Engineer: The target is MntR, a manganese-dependent transcriptional regulator from Cytobacillus, and the site lies on its helices. The binder is a nanobody.

The target sequence is: MIPIRIKRYILEIYILQEAHGYAAISGIAKAVKVTASAASKMAGKLKEDGYIYFQPYGTVTLTKHGADLGKKLFQDHQVLMEFYQIIGVEEKQIRQKVREAEMHLGSEVIFKIKSFIEKHKKNA

The starting nanobody is: QLQLVESGGGLVQAGGSMRLSCAASGTISSYLMGWHRQAPGKQRELVAKILIEYTGYDDSVKGRFTISRDNTKNTVYLQMNSLKVEDTAVYYCAATVFDNDPTTYWGQGTQVTVSS

How do they meet?

Analyst: Every structure and outcome here is a computed prediction, with nothing measured in an assay. Numbering runs sequentially along each chain, without an antibody scheme.

In CDR1, Thr27 and Ser30 lie against the target's Gln78, Met81 and Gln85. CDR2 covers the target's Ile15 to His20 stretch and reaches its Phe74 and Arg95. In CDR3, Phe98 meets the target's Glu18, Phe74 and Gln78, while the Asp99 backbone hydrogen-bonds to target Lys71. Framework Asn71 bonds to target Glu91. Each mutant is compared with the template, meaning the best design so far.

Engineer: What does I52L do in CDR2?

Analyst: The modelled interaction gets much stronger, and this mutant becomes the template. Leucine rests against the target's Ile15 and Arg95, just as isoleucine does, so the contacts alone don't explain the gain. Moving the side-chain branch away from the backbone may give a better fit.

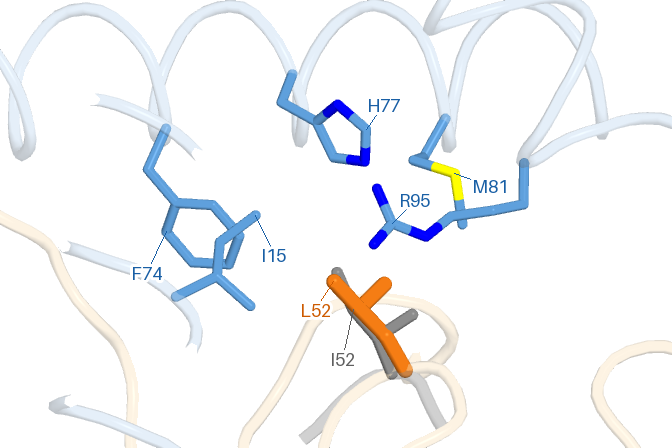
I52L is shown with the old side chain gray, the new one orange, and target Ile15, Phe74, His77, Met81 and Arg95 blue. These views use one predicted model apiece and draw its polar contacts as dashes; some don't hold up in repeat predictions, and the text doesn't count them.

Engineer: And T55E, further along that loop?

Analyst: It is predicted to be tolerated, with no real change, so the template stays. Threonine and glutamate both only graze the target's His20. The binder's Phe98 gains contact with target Gln78, without evident benefit.

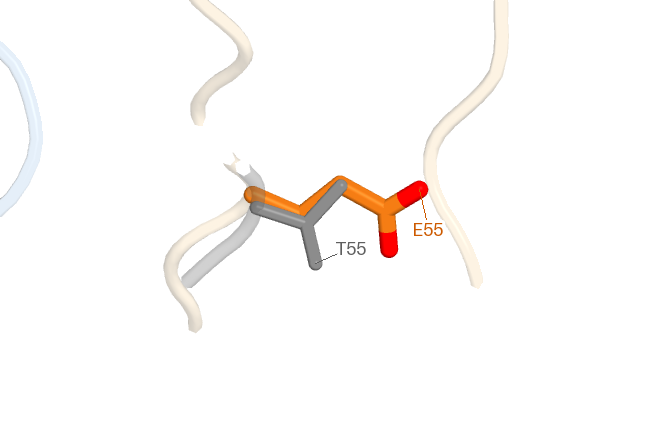
T55E is shown with no target residue close enough to draw.

Engineer: What about E53G, also in CDR2?

Analyst: That mutation is computed to be unfavorable. Glu53 forms a salt bridge with the target's Arg95, which glycine hardly reaches, and the binder's Leu52 loses its contact with that arginine too. The glutamate may both pair with the charge and hold the arginine in place.

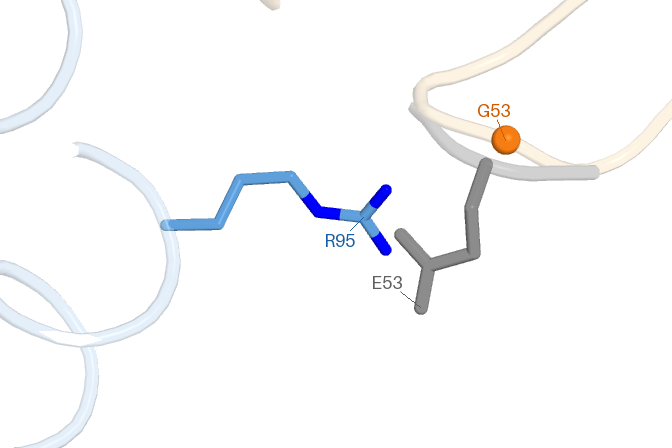
E53G is shown beside target Arg95.

Engineer: And a large side chain there, E53W?

Analyst: It is predicted to be very damaging. Tryptophan lies against target Arg95 but cannot replace the salt bridge. The binder's Leu52 also loses Arg95, and its Thr72 loses target Glu91. Both substitutions suggest that charge matters here more than mere contact.

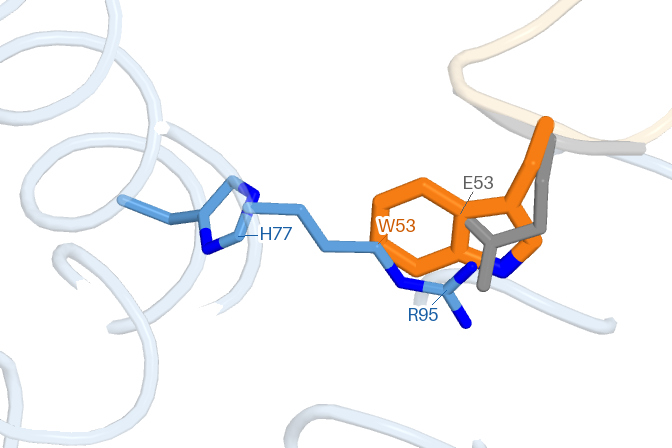
E53W is shown with target His77 and Arg95.

Engineer: How does L32M fare in CDR1?

Analyst: The modelled interaction stays about the same, and leucine is kept. Methionine settles against the target's Glu18, which leucine only brushes, and the binder's Phe98 gains a backbone hydrogen bond to target Gln75. Extra contacts need not make a better design.

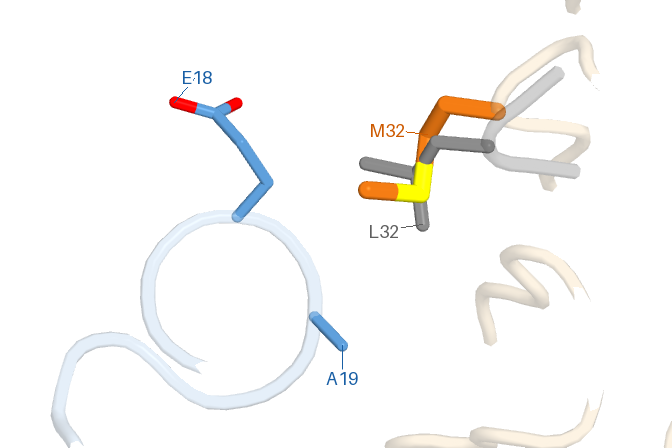
L32M is shown near target Glu18 and Ala19.

Engineer: What happens with D101P in CDR3?

Analyst: It is predicted to be advantageous, and joins I52L in the template. Neither aspartate nor proline touches the target consistently, but their neighbors change. Phe98 gains a backbone hydrogen bond to target Gln75 and contact with target Gln78, while Asn100 also bonds to Gln75. Proline restricts the backbone, so it may steady a useful loop shape, though removing the charge could also contribute.

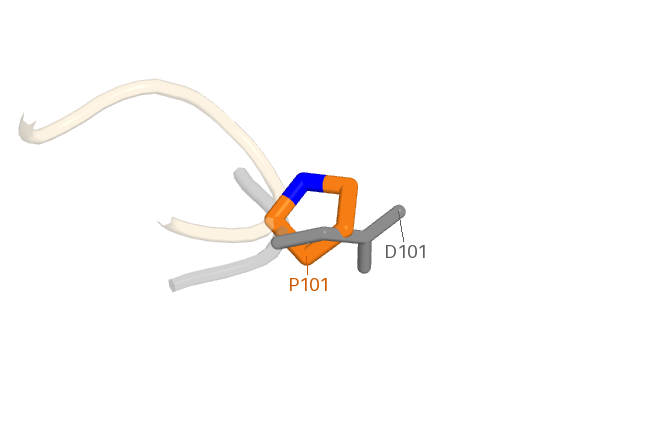
D101P is shown with no target residue within drawing range.

Engineer: Back in CDR2, what does L52S do?

Analyst: The modelled interaction gets much weaker. Leucine sits against the target's Ile15 and Arg95, whereas serine loses the first and scarcely meets the second. A small polar side chain probably leaves that nonpolar surface uncovered.

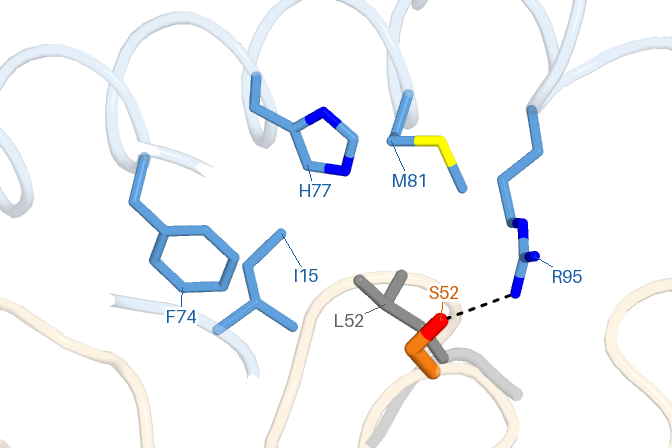
L52S is shown among target Ile15, Phe74, His77, Met81 and Arg95.

Engineer: And L52H?

Analyst: This one is computed to be unfavorable. Histidine keeps the target's Ile15 and Arg95, adds its Met81 and His77, and hydrogen-bonds to the latter. Elsewhere, the binder's Leu51 loses target Glu18 and its Asn100 loses the bond to target Gln75. Burying a polar ring may cost more than the new bond returns.

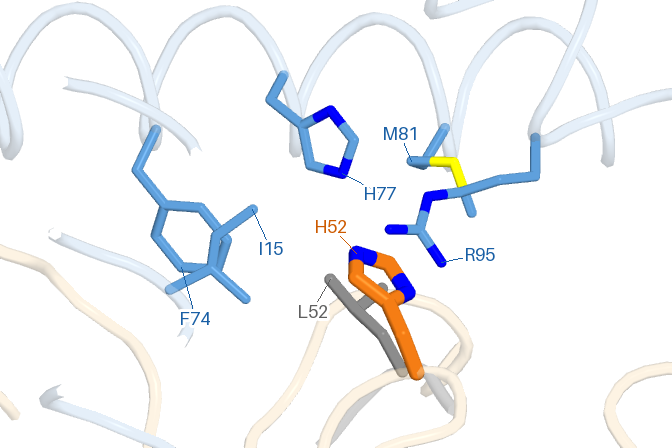
L52H is shown among target Ile15, Phe74, His77, Met81 and Arg95.

Engineer: What comes of T27M in CDR1?

Analyst: Methionine is predicted to be tolerated but brings no gain, so threonine stays. Both touch the target's Glu82 and Gln85, and methionine also reaches its Ile86. The cost of ordering a flexible side chain may offset that contact.

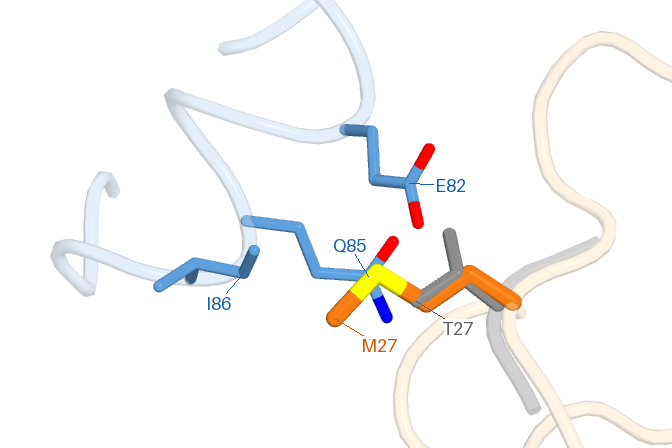
T27M is shown with target Glu82, Gln85 and Ile86.

Engineer: How about Y54V in CDR2?

Analyst: It is computed to be strongly unfavorable. Valine still touches the target's Ile15, Leu16, Ala19 and His20, but presumably covers them less fully than tyrosine's broad ring. Nearby contacts shift too: the binder's Lys49 moves its hydrogen bond from the backbone of target Ala19 to that of Glu18, and its Leu51 trades target Glu18 for Ile15.

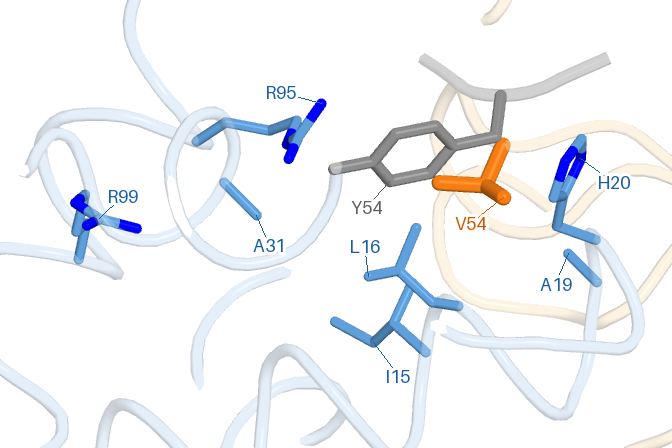
Y54V is shown with target residues including Ile15, Leu16, Ala19 and His20.

Engineer: What does S30N do in CDR1?

Analyst: The modelled interaction gets weaker. Asparagine keeps serine's backbone hydrogen bond to target Gln78 and its contacts with Gln78 and Met81, and adds a bond to the Gln78 backbone. These contacts don't account for the decline.

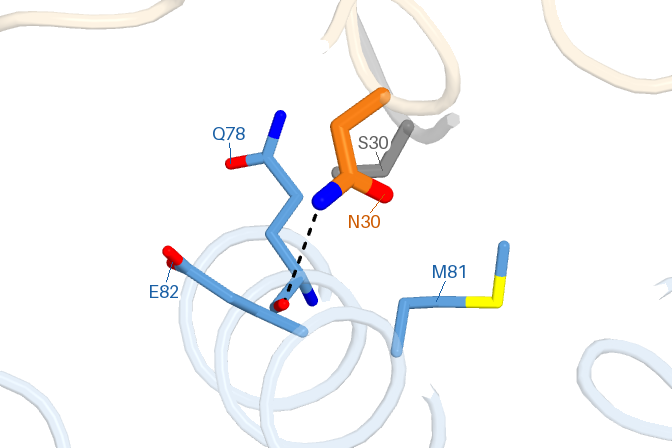
S30N is shown beside target Gln78, Met81 and Glu82.

Engineer: And the nonpolar S30L?

Analyst: Leucine is also predicted to be damaging. It preserves serine's contacts and extends to the target's Glu82. Since both a polar and a nonpolar replacement fare worse, serine's small size may be what suits this spot.

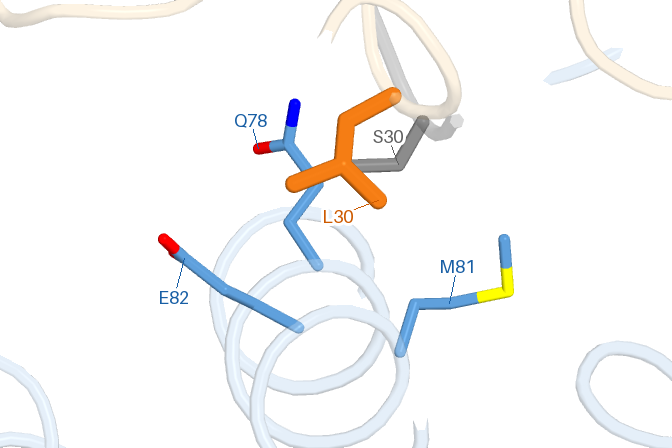
S30L is shown beside target Gln78, Met81 and Glu82.

Engineer: What about T55I in CDR2?

Analyst: It is computed to be neutral, and the template stands. Threonine's glancing touch on target His20 gives way to no consistent contact. As with glutamate, this position appears to contribute little.

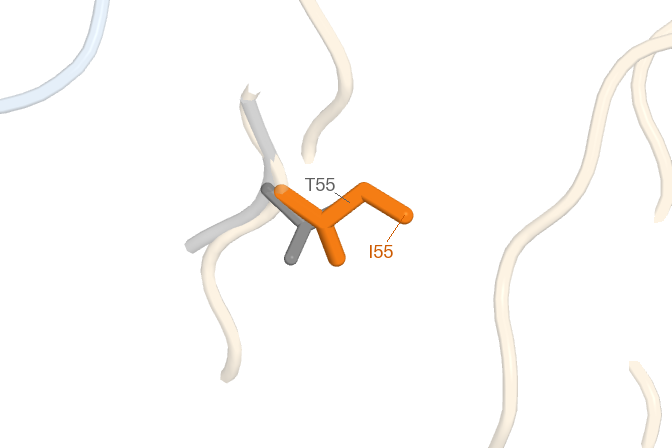
T55I is shown with no target residue near enough to include.

Engineer: How does Y54I fare in that loop?

Analyst: The modelled interaction gets far weaker. Isoleucine retains the target's Leu16, Ala19 and His20 but loses its Ile15. The binder's Asn100 loses its bond to target Gln75, although its Thr27 gains one to target Gln85. Like valine, this branched side chain seems a poor substitute for tyrosine's reach and flat face.

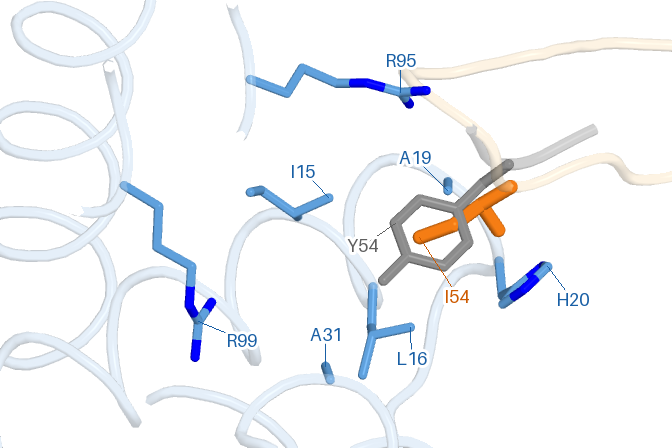
Y54I is shown with target residues including Ile15, Leu16, Ala19 and His20.

Engineer: What happens with N100W in CDR3?

Analyst: That mutation is predicted to be damaging. Asparagine hydrogen-bonds to the target's Lys71 and Gln75, while tryptophan only leans against Lys71. The ring apparently cannot make up for the lost bonds.

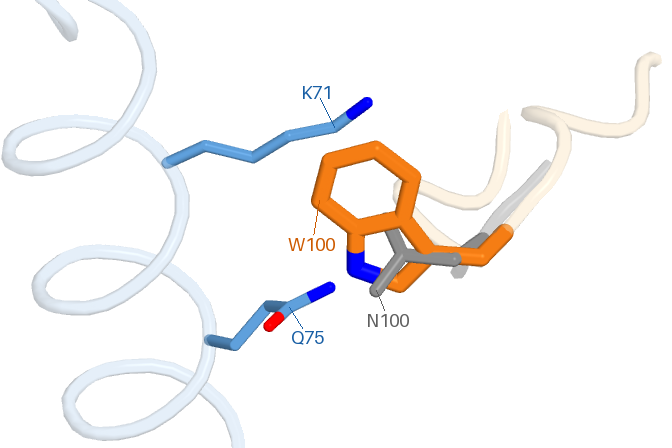
N100W is shown with target Lys71 and Gln75.

Engineer: And N100Y?

Analyst: Tyrosine is computed to be unfavorable as well. Despite its hydroxyl, it makes neither hydrogen bond and simply rests on target Lys71. A short amide, able to both donate and accept, probably matches these polar partners better.

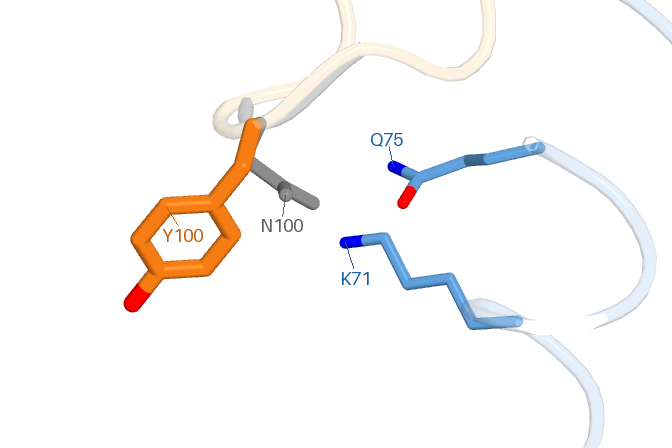
N100Y is shown with target Lys71 and Gln75.

Engineer: Which design comes out best overall?

Analyst: The one carrying I52L and D101P. Its modelled interaction is much stronger than the starting nanobody's, with moderate confidence in the predicted interface.

Its sequence is: QLQLVESGGGLVQAGGSMRLSCAASGTISSYLMGWHRQAPGKQRELVAKILLEYTGYDDSVKGRFTISRDNTKNTVYLQMNSLKVEDTAVYYCAATVFDNPPTTYWGQGTQVTVSS

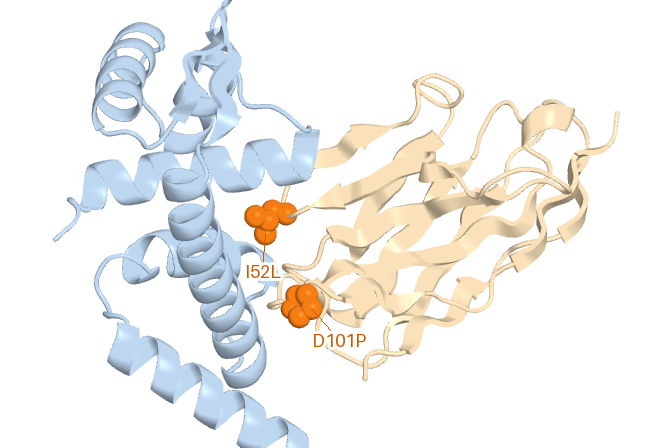
The whole complex shows the target in pale blue and the binder in pale orange, with the I52L and D101P side chains as orange spheres.

Engineer: So what does this target want from a binder?

Analyst: In CDR2, the predictions favor leucine at 52 against target Ile15 and Arg95, glutamate at 53 to pair with that arginine, and tyrosine at 54 across target Ile15, Leu16, Ala19 and His20. In the other loops, they favor a small serine at 30 beside target Gln78, asparagine at 100 bonding to target Lys71 and Gln75, and proline at 101, which seems to act indirectly. The binder's Lys49, Leu51, Asn71, Thr72, Phe98 and Asp99 also make contacts, but no mutant tests them.

Binder positions 27, 32 and 55 accept the substitutions tried without gain. The predictions argue against isoleucine or polar residues at 52, losing the charge at 53, branched aliphatic residues at 54, larger side chains at 30 and aromatic rings at 100.